# Nanobody variants against Na(+)-translocating NADH-quinone reductase subunit B

The starting design was a 122-residue nanobody that sat across several strands of its target, Na(+)-translocating NADH-quinone reductase subunit B, and reached an adjoining helix.

Target sequence: MDIKELKHFVQEKDNFEIRVISHAGSRLYRVDVEDVEGQHHPLTRGGKPMLFRALDDVYAELKRAGVHRAYLVQWVAHDEAIGREPNYQSPLTSRMPLVF

Starting nanobody: QWQLVESGGGLVQAGGSLRLSCTASGFIFSLLVMGWYRQTAGNEREWVAAIQNNGRTNYADSVKGRFTISRDNAKNTVYLQMNSLKPEDTAVYYCAAFPTRDQPGDPLRWYWGQGTPVTVSS

This is the structural model for those sequences.
């Protein structure tokens, strides 16, 4: 999902979740969109996942799509190294609501 | 070596107030998102409040209007002012830190304090 598609998506839907995923091993942030069917869509540019080094850059990009809220989620270095997805549903993943 | 040290917990009567502090060292504090979580026995940690590096705050619905998070970057300290305390606020309160960008020595992960217990008696 690119930023134009996300803008359209958030205007048309009200049952979705935006996650800012910190990647401790790769030292980057990524953005994930969960739709109403529970499907996960990475935020992309030119068909590739967008990679951010700072939260403020994530906020600036998401604001262009009309997004002002997201959850901060950590993808621990071990899970990243073995390709295991974060547990998006567990409060023990320390999911933090962000407003920007 | 980084450190997060909570203080200010204790025993208080319902309707009372407490102020929790968390002092951070080994970080560039002005670049941290700071938060408070709490945990009761047998349950998962629950998010309470967050304050971003730009000072923007957010609260769980259960504490909104009663708790105030603030930060003092000169003292590397985040505070949680807890007013109108209820017995259901009884928990161990944890300070959390999260870097807003990658820096040498500060991996992009959550950092946790040791916790400070708060007991609210009826």
């Amino acid at each position: 999902m690119d930023i134009k598609e996300l803008k359209h998506f958030v205007q048309e839907k009200d049952n979705f979740e935006i996650r800012v995923i910190s990647h401790a091993g790769s030292r980057l942030y990524r953005v994930d969109v969960e739709d109403v069917e529970g499907q996960h869509h990475p935020l992309t540019r030119g068909g590739k996942p967008m990679l951010f080094r700072a939260l403020d850059d994530v906020y600036a990009e998401l604001k262009r799509a009309g997004v002002h809220r997201a959850y901060l989620v950590q993808w621990v270095a071990h899970d990243e190294a073995i390709g295991r997805e974060p547990n998006y549903q567990s409060p023990l993943t320390s999911r933090m609501p962000l407003v920007f | 070596q980084w450190q997060l040290v909570e203080s200010g917990g204790g025993l208080v009567q319902a309707g009372g107030s407490l102020r929790l502090s968390c002092t951070a060292s080994g970080f560039i504090f002005s670049l941290l998102v700071m938060g408070w979580y709490r945990q009761t026995a047998g349950n998962e940690r629950e998010w309470v409040a967050a304050i971003q590096n730009n000072g923007r705050t957010n609260y769980a619905d259960s504490v909104k209007g009663r708790f105030t998070i603030s930060r003092d970057n000169a003292k590397n300290t985040v505070y949680l002012q807890m007013n109108s305390l209820k017995p259901e606020d009884t928990a161990v309160y944890y300070c959390a830190a999260f870097p807003t960008r990658d820096q040498p020595g500060d991996p992009l992960r959550w950092y946790w304090g040791q916790g400070t217990p708060v007991t609210v008696s009826s």

The nanobody's CDR3 covered target strand residues Ser22, Arg27, Tyr29, Leu72 and Gln74 and met the helix at Leu55. CDR2, with parts of CDR1 and the framework, lay along the target's C-terminal stretch from Pro91 to Phe100. Numbering is sequential along each chain and follows no antibody scheme.

Nothing here was measured: the structures were predicted, and every effect on binding was inferred from a model's assessment of the interface.

## The hydrophobic surface around target Leu72 and Met96

The first design carried p.Phe98Trp in CDR3, where the phenylalanine had rested against target Ser22, Tyr29 and Leu72. The change was predicted to boost binding, and this design became the running best. Tryptophan kept those neighbours, reached target Gln74 and formed a hydrogen bond with Tyr29, so it probably fitted the patch better. Nearby, binder Tyr37 gained contact with target Met96, and a backbone hydrogen bond to target Gln74 passed from binder Trp110 to Leu108.

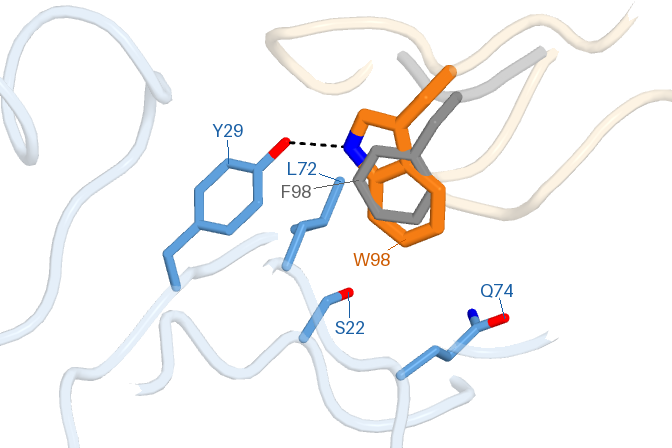
The p.Phe98Trp site, with the old side chain in gray, the new one in orange, and target Ser22, Tyr29, Leu72 and Gln74 in blue. Throughout, dashed lines are the polar contacts of just the one model drawn; some don't hold up in repeat predictions, and the text doesn't count them.

Further along CDR3, p.Trp110Ala replaced a ring that lay on target Leu72 and Met96. Predicted affinity decreased sharply. The nanobody could not be placed reliably, plausibly because a methyl group left that hydrophobic surface uncovered.

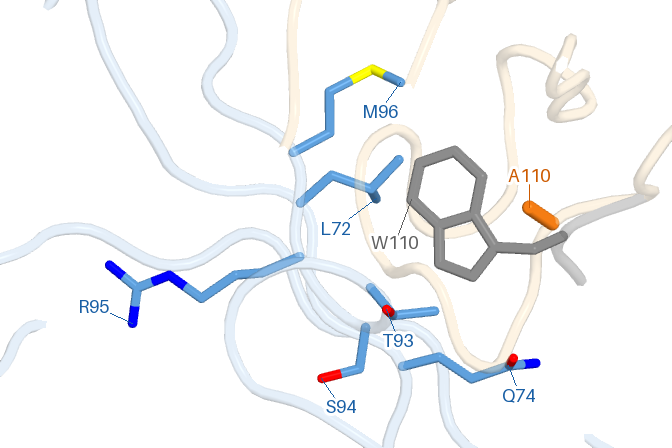
The p.Trp110Ala variant laid onto the earlier design's pose, near target Leu72, Gln74 and Met96.

In CDR1, p.Val33Thr altered another neighbour of target Met96. This design ranked far lower than the running best, and its position on the target was uncertain. Threonine is nearly the same shape as valine, which suggests that the cost came from putting a hydroxyl in nonpolar surroundings.

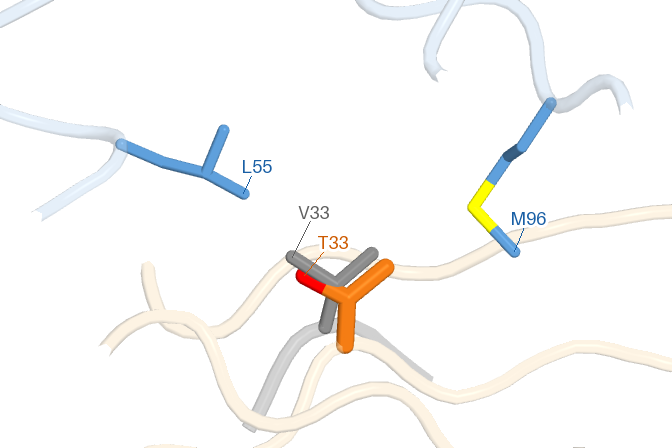
The p.Val33Thr change beside target Leu55 and Met96.

## CDR2 between the helix and the C-terminus

Two CDR2 changes came together in p.Gln52Ile and p.Thr57Leu. The glutamine had leaned on target Tyr59 and hydrogen-bonded to both it and the Val99 backbone, while the threonine had no consistent partner. The pair was predicted to bind more tightly, and both changes were carried forward.

Binder Ile52 nestled among target Tyr59, Leu98 and Phe100, whereas Leu57 only grazed target Val99. Binder Val33 and Trp112 lost touch with target Met96 and Thr93, respectively. Isoleucine's fit to a hydrophobic cluster is an attractive explanation, but neither change was tested alone.

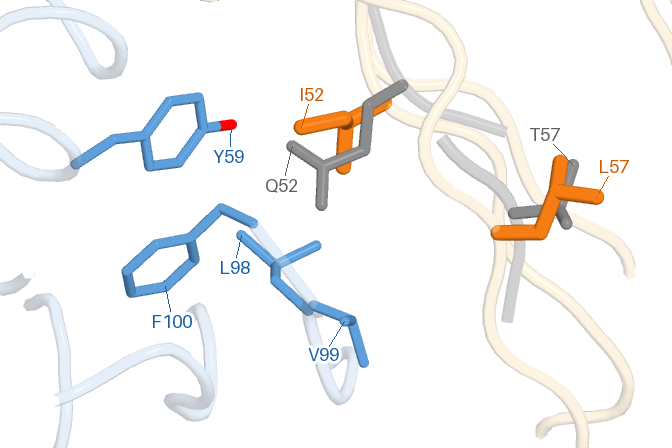
The p.Gln52Ile and p.Thr57Leu changes with target Tyr59, Leu98, Val99 and Phe100.

Next came p.Asn53Arg, at a CDR2 asparagine that hydrogen-bonded to Asp56 on the target helix. The calculation strongly disfavored it and gave no dependable binding geometry. Although arginine can pair with aspartate, it may have been too long for a gap that asparagine already spanned.

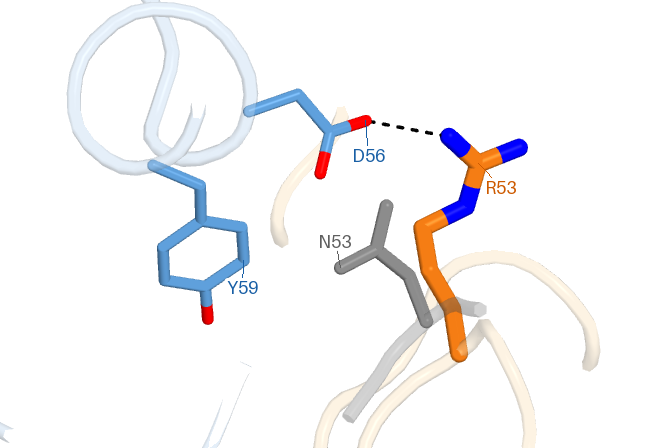
The p.Asn53Arg change near target Asp56 and Tyr59.

## CDR3 over target Arg27 and Tyr29

Another design combined p.Asp102Arg and p.Leu108Phe. The aspartate had formed a salt bridge with target Arg27, and the leucine had lain against target Arg27 and Tyr29, its backbone bonded to Gln74. Together the changes were predicted to diminish binding greatly.

The nanobody shifted, with its Arg102 just brushing target Arg27 and its Phe108 spreading over target Ser22, His23, Ala24, Arg27 and Tyr29. Binder Ile52 came away from target Tyr59 and Leu98, and binder Pro99 lost its backbone bond to Tyr29. Charge repulsion probably contributed, though the larger ring may share the blame.

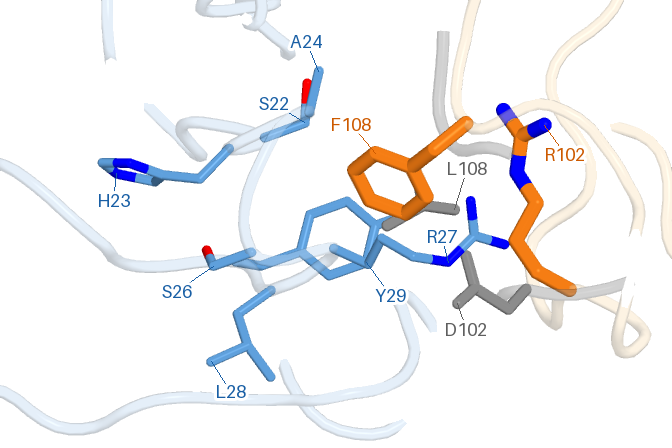
The p.Asp102Arg and p.Leu108Phe changes with target Ser22, His23, Ala24, Arg27 and Tyr29.

The pairing of p.Ile52Phe with p.Leu108Asn altered both the CDR2 contact with target Tyr59, Leu98 and Phe100 and the CDR3 contact with target Arg27 and Tyr29. It ranked far lower, and no trustworthy complex emerged. Crowding at binder position 52 or lost hydrophobic contact at 108 could each have been responsible.

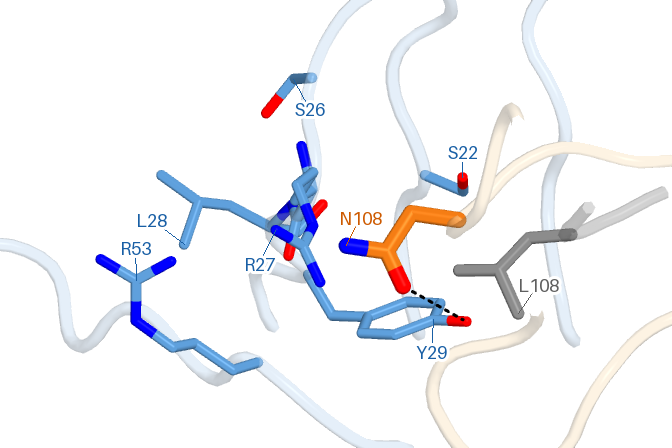
The p.Leu108Asn change near target Ser22, Arg27 and Tyr29.

With p.Trp98Glu, an acid replaced the indole that touched target Ser22, Tyr29, Leu72 and Gln74. This nanobody was predicted to bind much more weakly. Its placement was unresolved, but burying a charge against a largely nonpolar patch would be expected to carry a heavy desolvation cost.

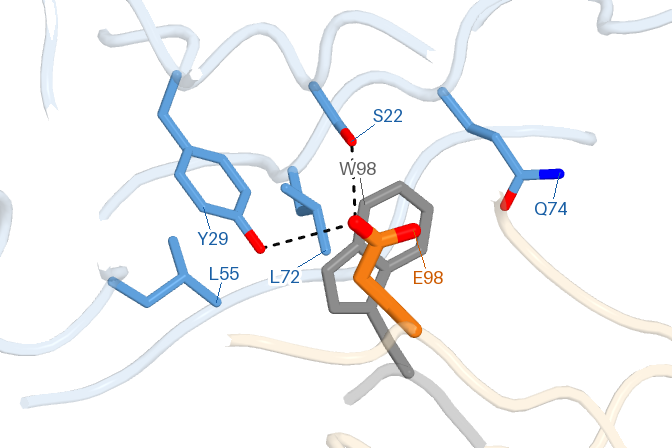
The p.Trp98Glu change among target Ser22, Tyr29, Leu55, Leu72 and Gln74.

Then p.Leu108Phe was made alone, at the leucine lying on target Arg27 and Tyr29. Predicted affinity decreased. The ring kept both neighbours and added target Ser22 and Leu28, but binder Ile52 lost target Leu98 and binder Asn58 lost its bond to the target Pro97 backbone. Making room for the ring may have disturbed the seating of CDR2.

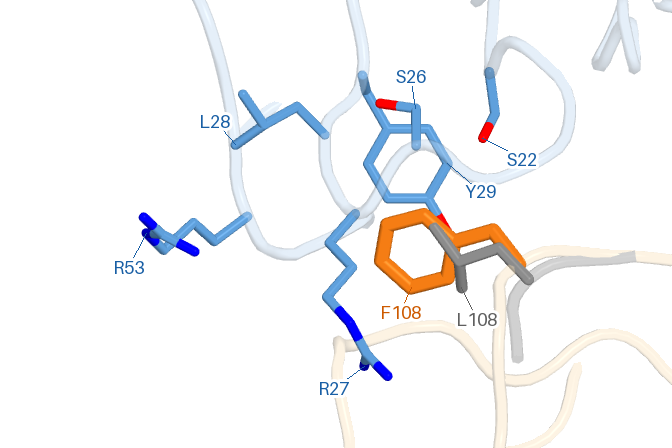
The p.Leu108Phe change against target Ser22, Arg27, Leu28 and Tyr29.

In p.Trp98Met, a flexible side chain replaced the tryptophan that hydrogen-bonded to target Tyr29 and also touched Ser22, Leu72 and Gln74. The ranking was essentially unchanged, and tryptophan stayed in the running best. Methionine settled against target Leu72 and Met96, suggesting that different hydrophobic contacts could stand in for the indole and its hydrogen bond.

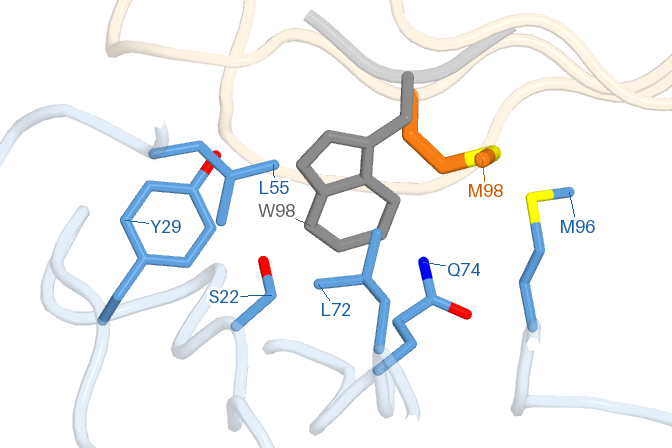
The p.Trp98Met change with target Tyr29, Leu72 and Met96.

## The target's C-terminal strand and the adjoining sheet

The next design carried p.Trp110Phe, where tryptophan had covered target Leu72 and Met96 and hydrogen-bonded to the Ser94 backbone. It was favored by the calculation and became the running best. Phenylalanine gave up that bond but kept both hydrophobic partners, added target Gln74, Thr93, Ser94 and Arg95, and bonded to Gln74 through its backbone. The smaller ring apparently sat more snugly.

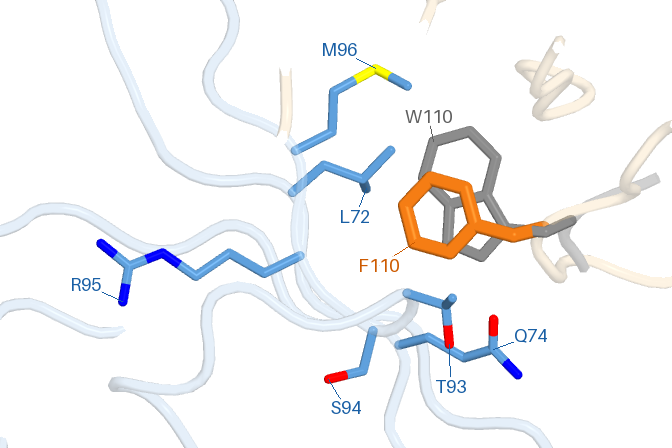
The p.Trp110Phe change among target Leu72, Gln74 and Thr93 through Met96.

On this background p.Leu108Phe was tried again, the leucine still touching target Arg27 and Tyr29. The design ranked far lower and had no well-defined binding mode. That was consistent with a poor fit for the ring, although the contacts did not explain why the penalty had grown.

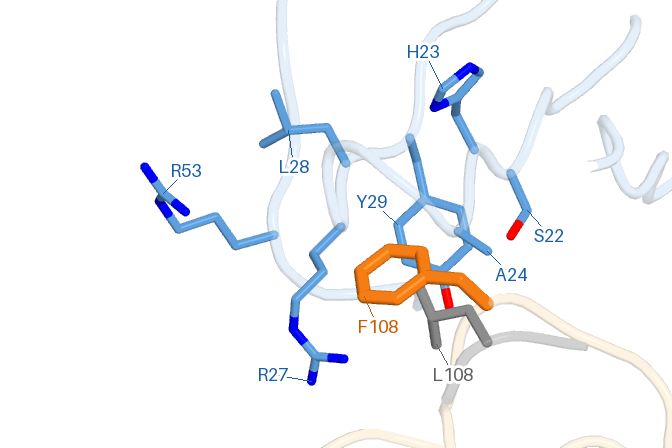
The p.Leu108Phe change near target Ser22, His23, Arg27 and Tyr29.

At the end of CDR1, p.Gly35Tyr replaced a glycine in marginal contact with target Met96. Predicted affinity decreased steeply, and the model found no convincing arrangement for the complex. There was probably no room for a ring where the target strand passed so close.

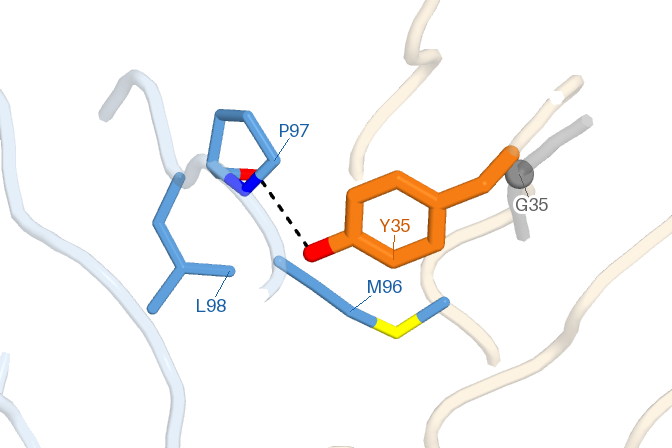
The p.Gly35Tyr change beside target Met96, Pro97 and Leu98.

The CDR2 change p.Arg56Ser shortened a side chain that lay along target Val99 and Phe100. Predicted binding held about level, and arginine was retained. Serine only skimmed those residues, so this contact seemed to contribute little.

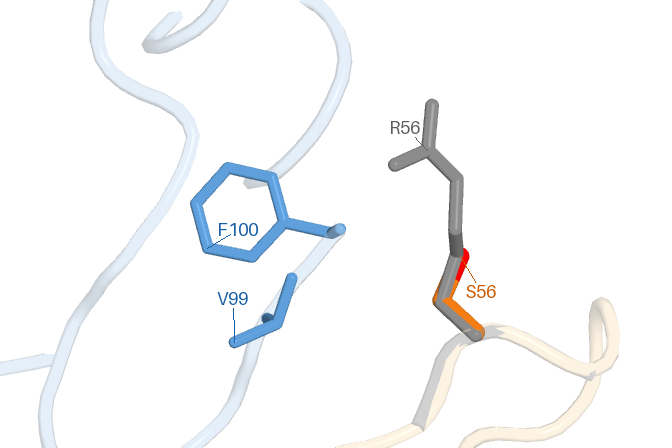
The p.Arg56Ser change with target Val99 and Phe100.

## CDR3 between target Tyr29 and Leu55

In CDR3, p.Thr100Tyr replaced a threonine that touched target Leu55 and used its backbone to hydrogen-bond with Tyr29 and the Leu55 backbone. The change was predicted to diminish binding severely. Tyrosine contacted target Leu55 and Asp56, but those backbone bonds disappeared, as did the contact of binder Tyr37 with target Met96. Its bulk probably pushed the loop out of hydrogen-bonding position.

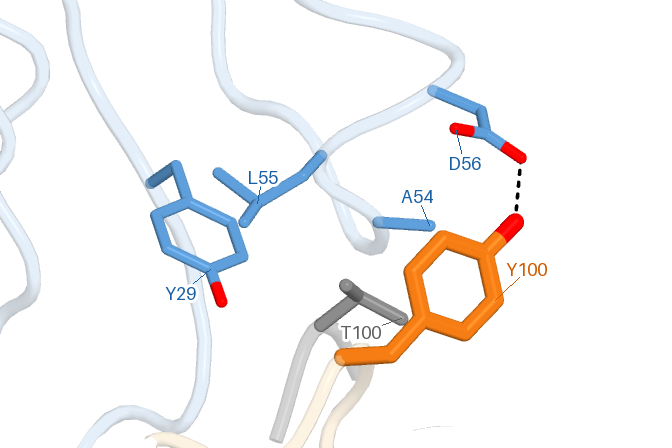
The p.Thr100Tyr change with target Tyr29, Ala54, Leu55 and Asp56.

With p.Trp98Ser, a small polar residue took the indole's place against target Ser22, Tyr29, Leu72 and Gln74. The design was predicted to bind more weakly. Serine kept only a glancing contact with Leu72, and binder Thr100 lost its bond to Tyr29. New contacts elsewhere, including binder Asn53 with target Tyr59, apparently could not offset an underfilled patch.

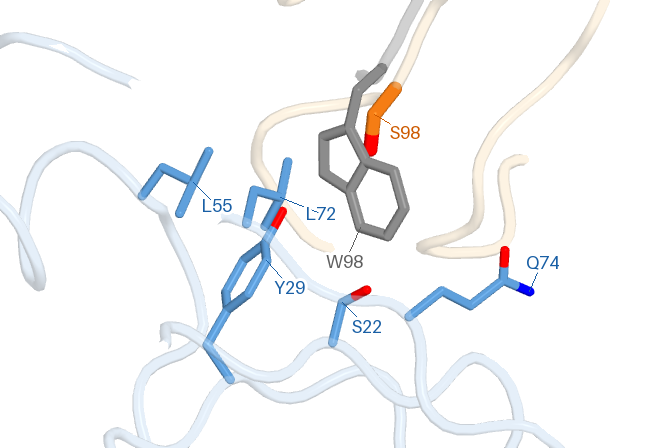
The p.Trp98Ser change among target Ser22, Tyr29, Leu72 and Gln74.

## The whole interface

The best design of the series combined p.Gln52Ile, p.Thr57Leu, p.Phe98Trp and p.Trp110Phe. It ranked far higher than the start, and its interface was predicted with moderate confidence.

Its sequence: QWQLVESGGGLVQAGGSLRLSCTASGFIFSLLVMGWYRQTAGNEREWVAAIINNGRLNYADSVKGRFTISRDNAKNTVYLQMNSLKPEDTAVYYCAAWPTRDQPGDPLRFYWGQGTPVTVSS

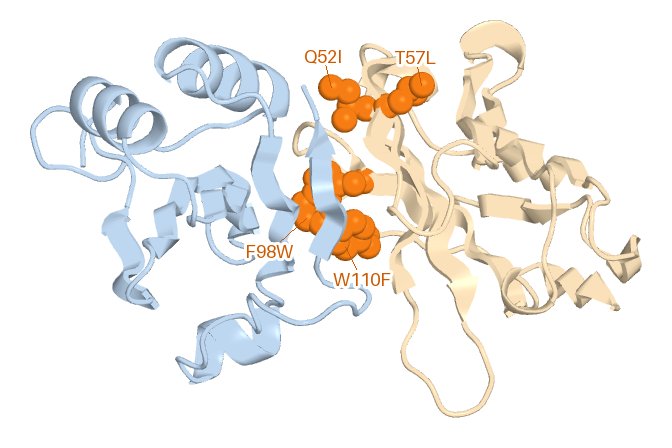
The whole complex, with the target in pale blue, the binder in pale orange and side chains that differ from the start as orange spheres.

The predictions favored well-fitted hydrophobic side chains over target Tyr29, Leu72 and Met96. That meant tryptophan or methionine at binder position 98, phenylalanine ahead of tryptophan at 110, and leucine ahead of phenylalanine at 108. Isoleucine at 52, facing target Tyr59, Leu98 and Phe100, was favored in company with leucine at 57, while position 56 tolerated serine.

Around this core, the favored designs kept short polar residues: binder Asn53 facing target Asp56, Thr100 with its backbone bonded to target Tyr29 and Leu55, and Asp102 opposite target Arg27, though that salt bridge was never tested alone. The calculations argued against a charged or small polar residue at binder position 98, alanine at 110, a hydroxyl at 33, and added bulk at 35, 53, 100 or 108.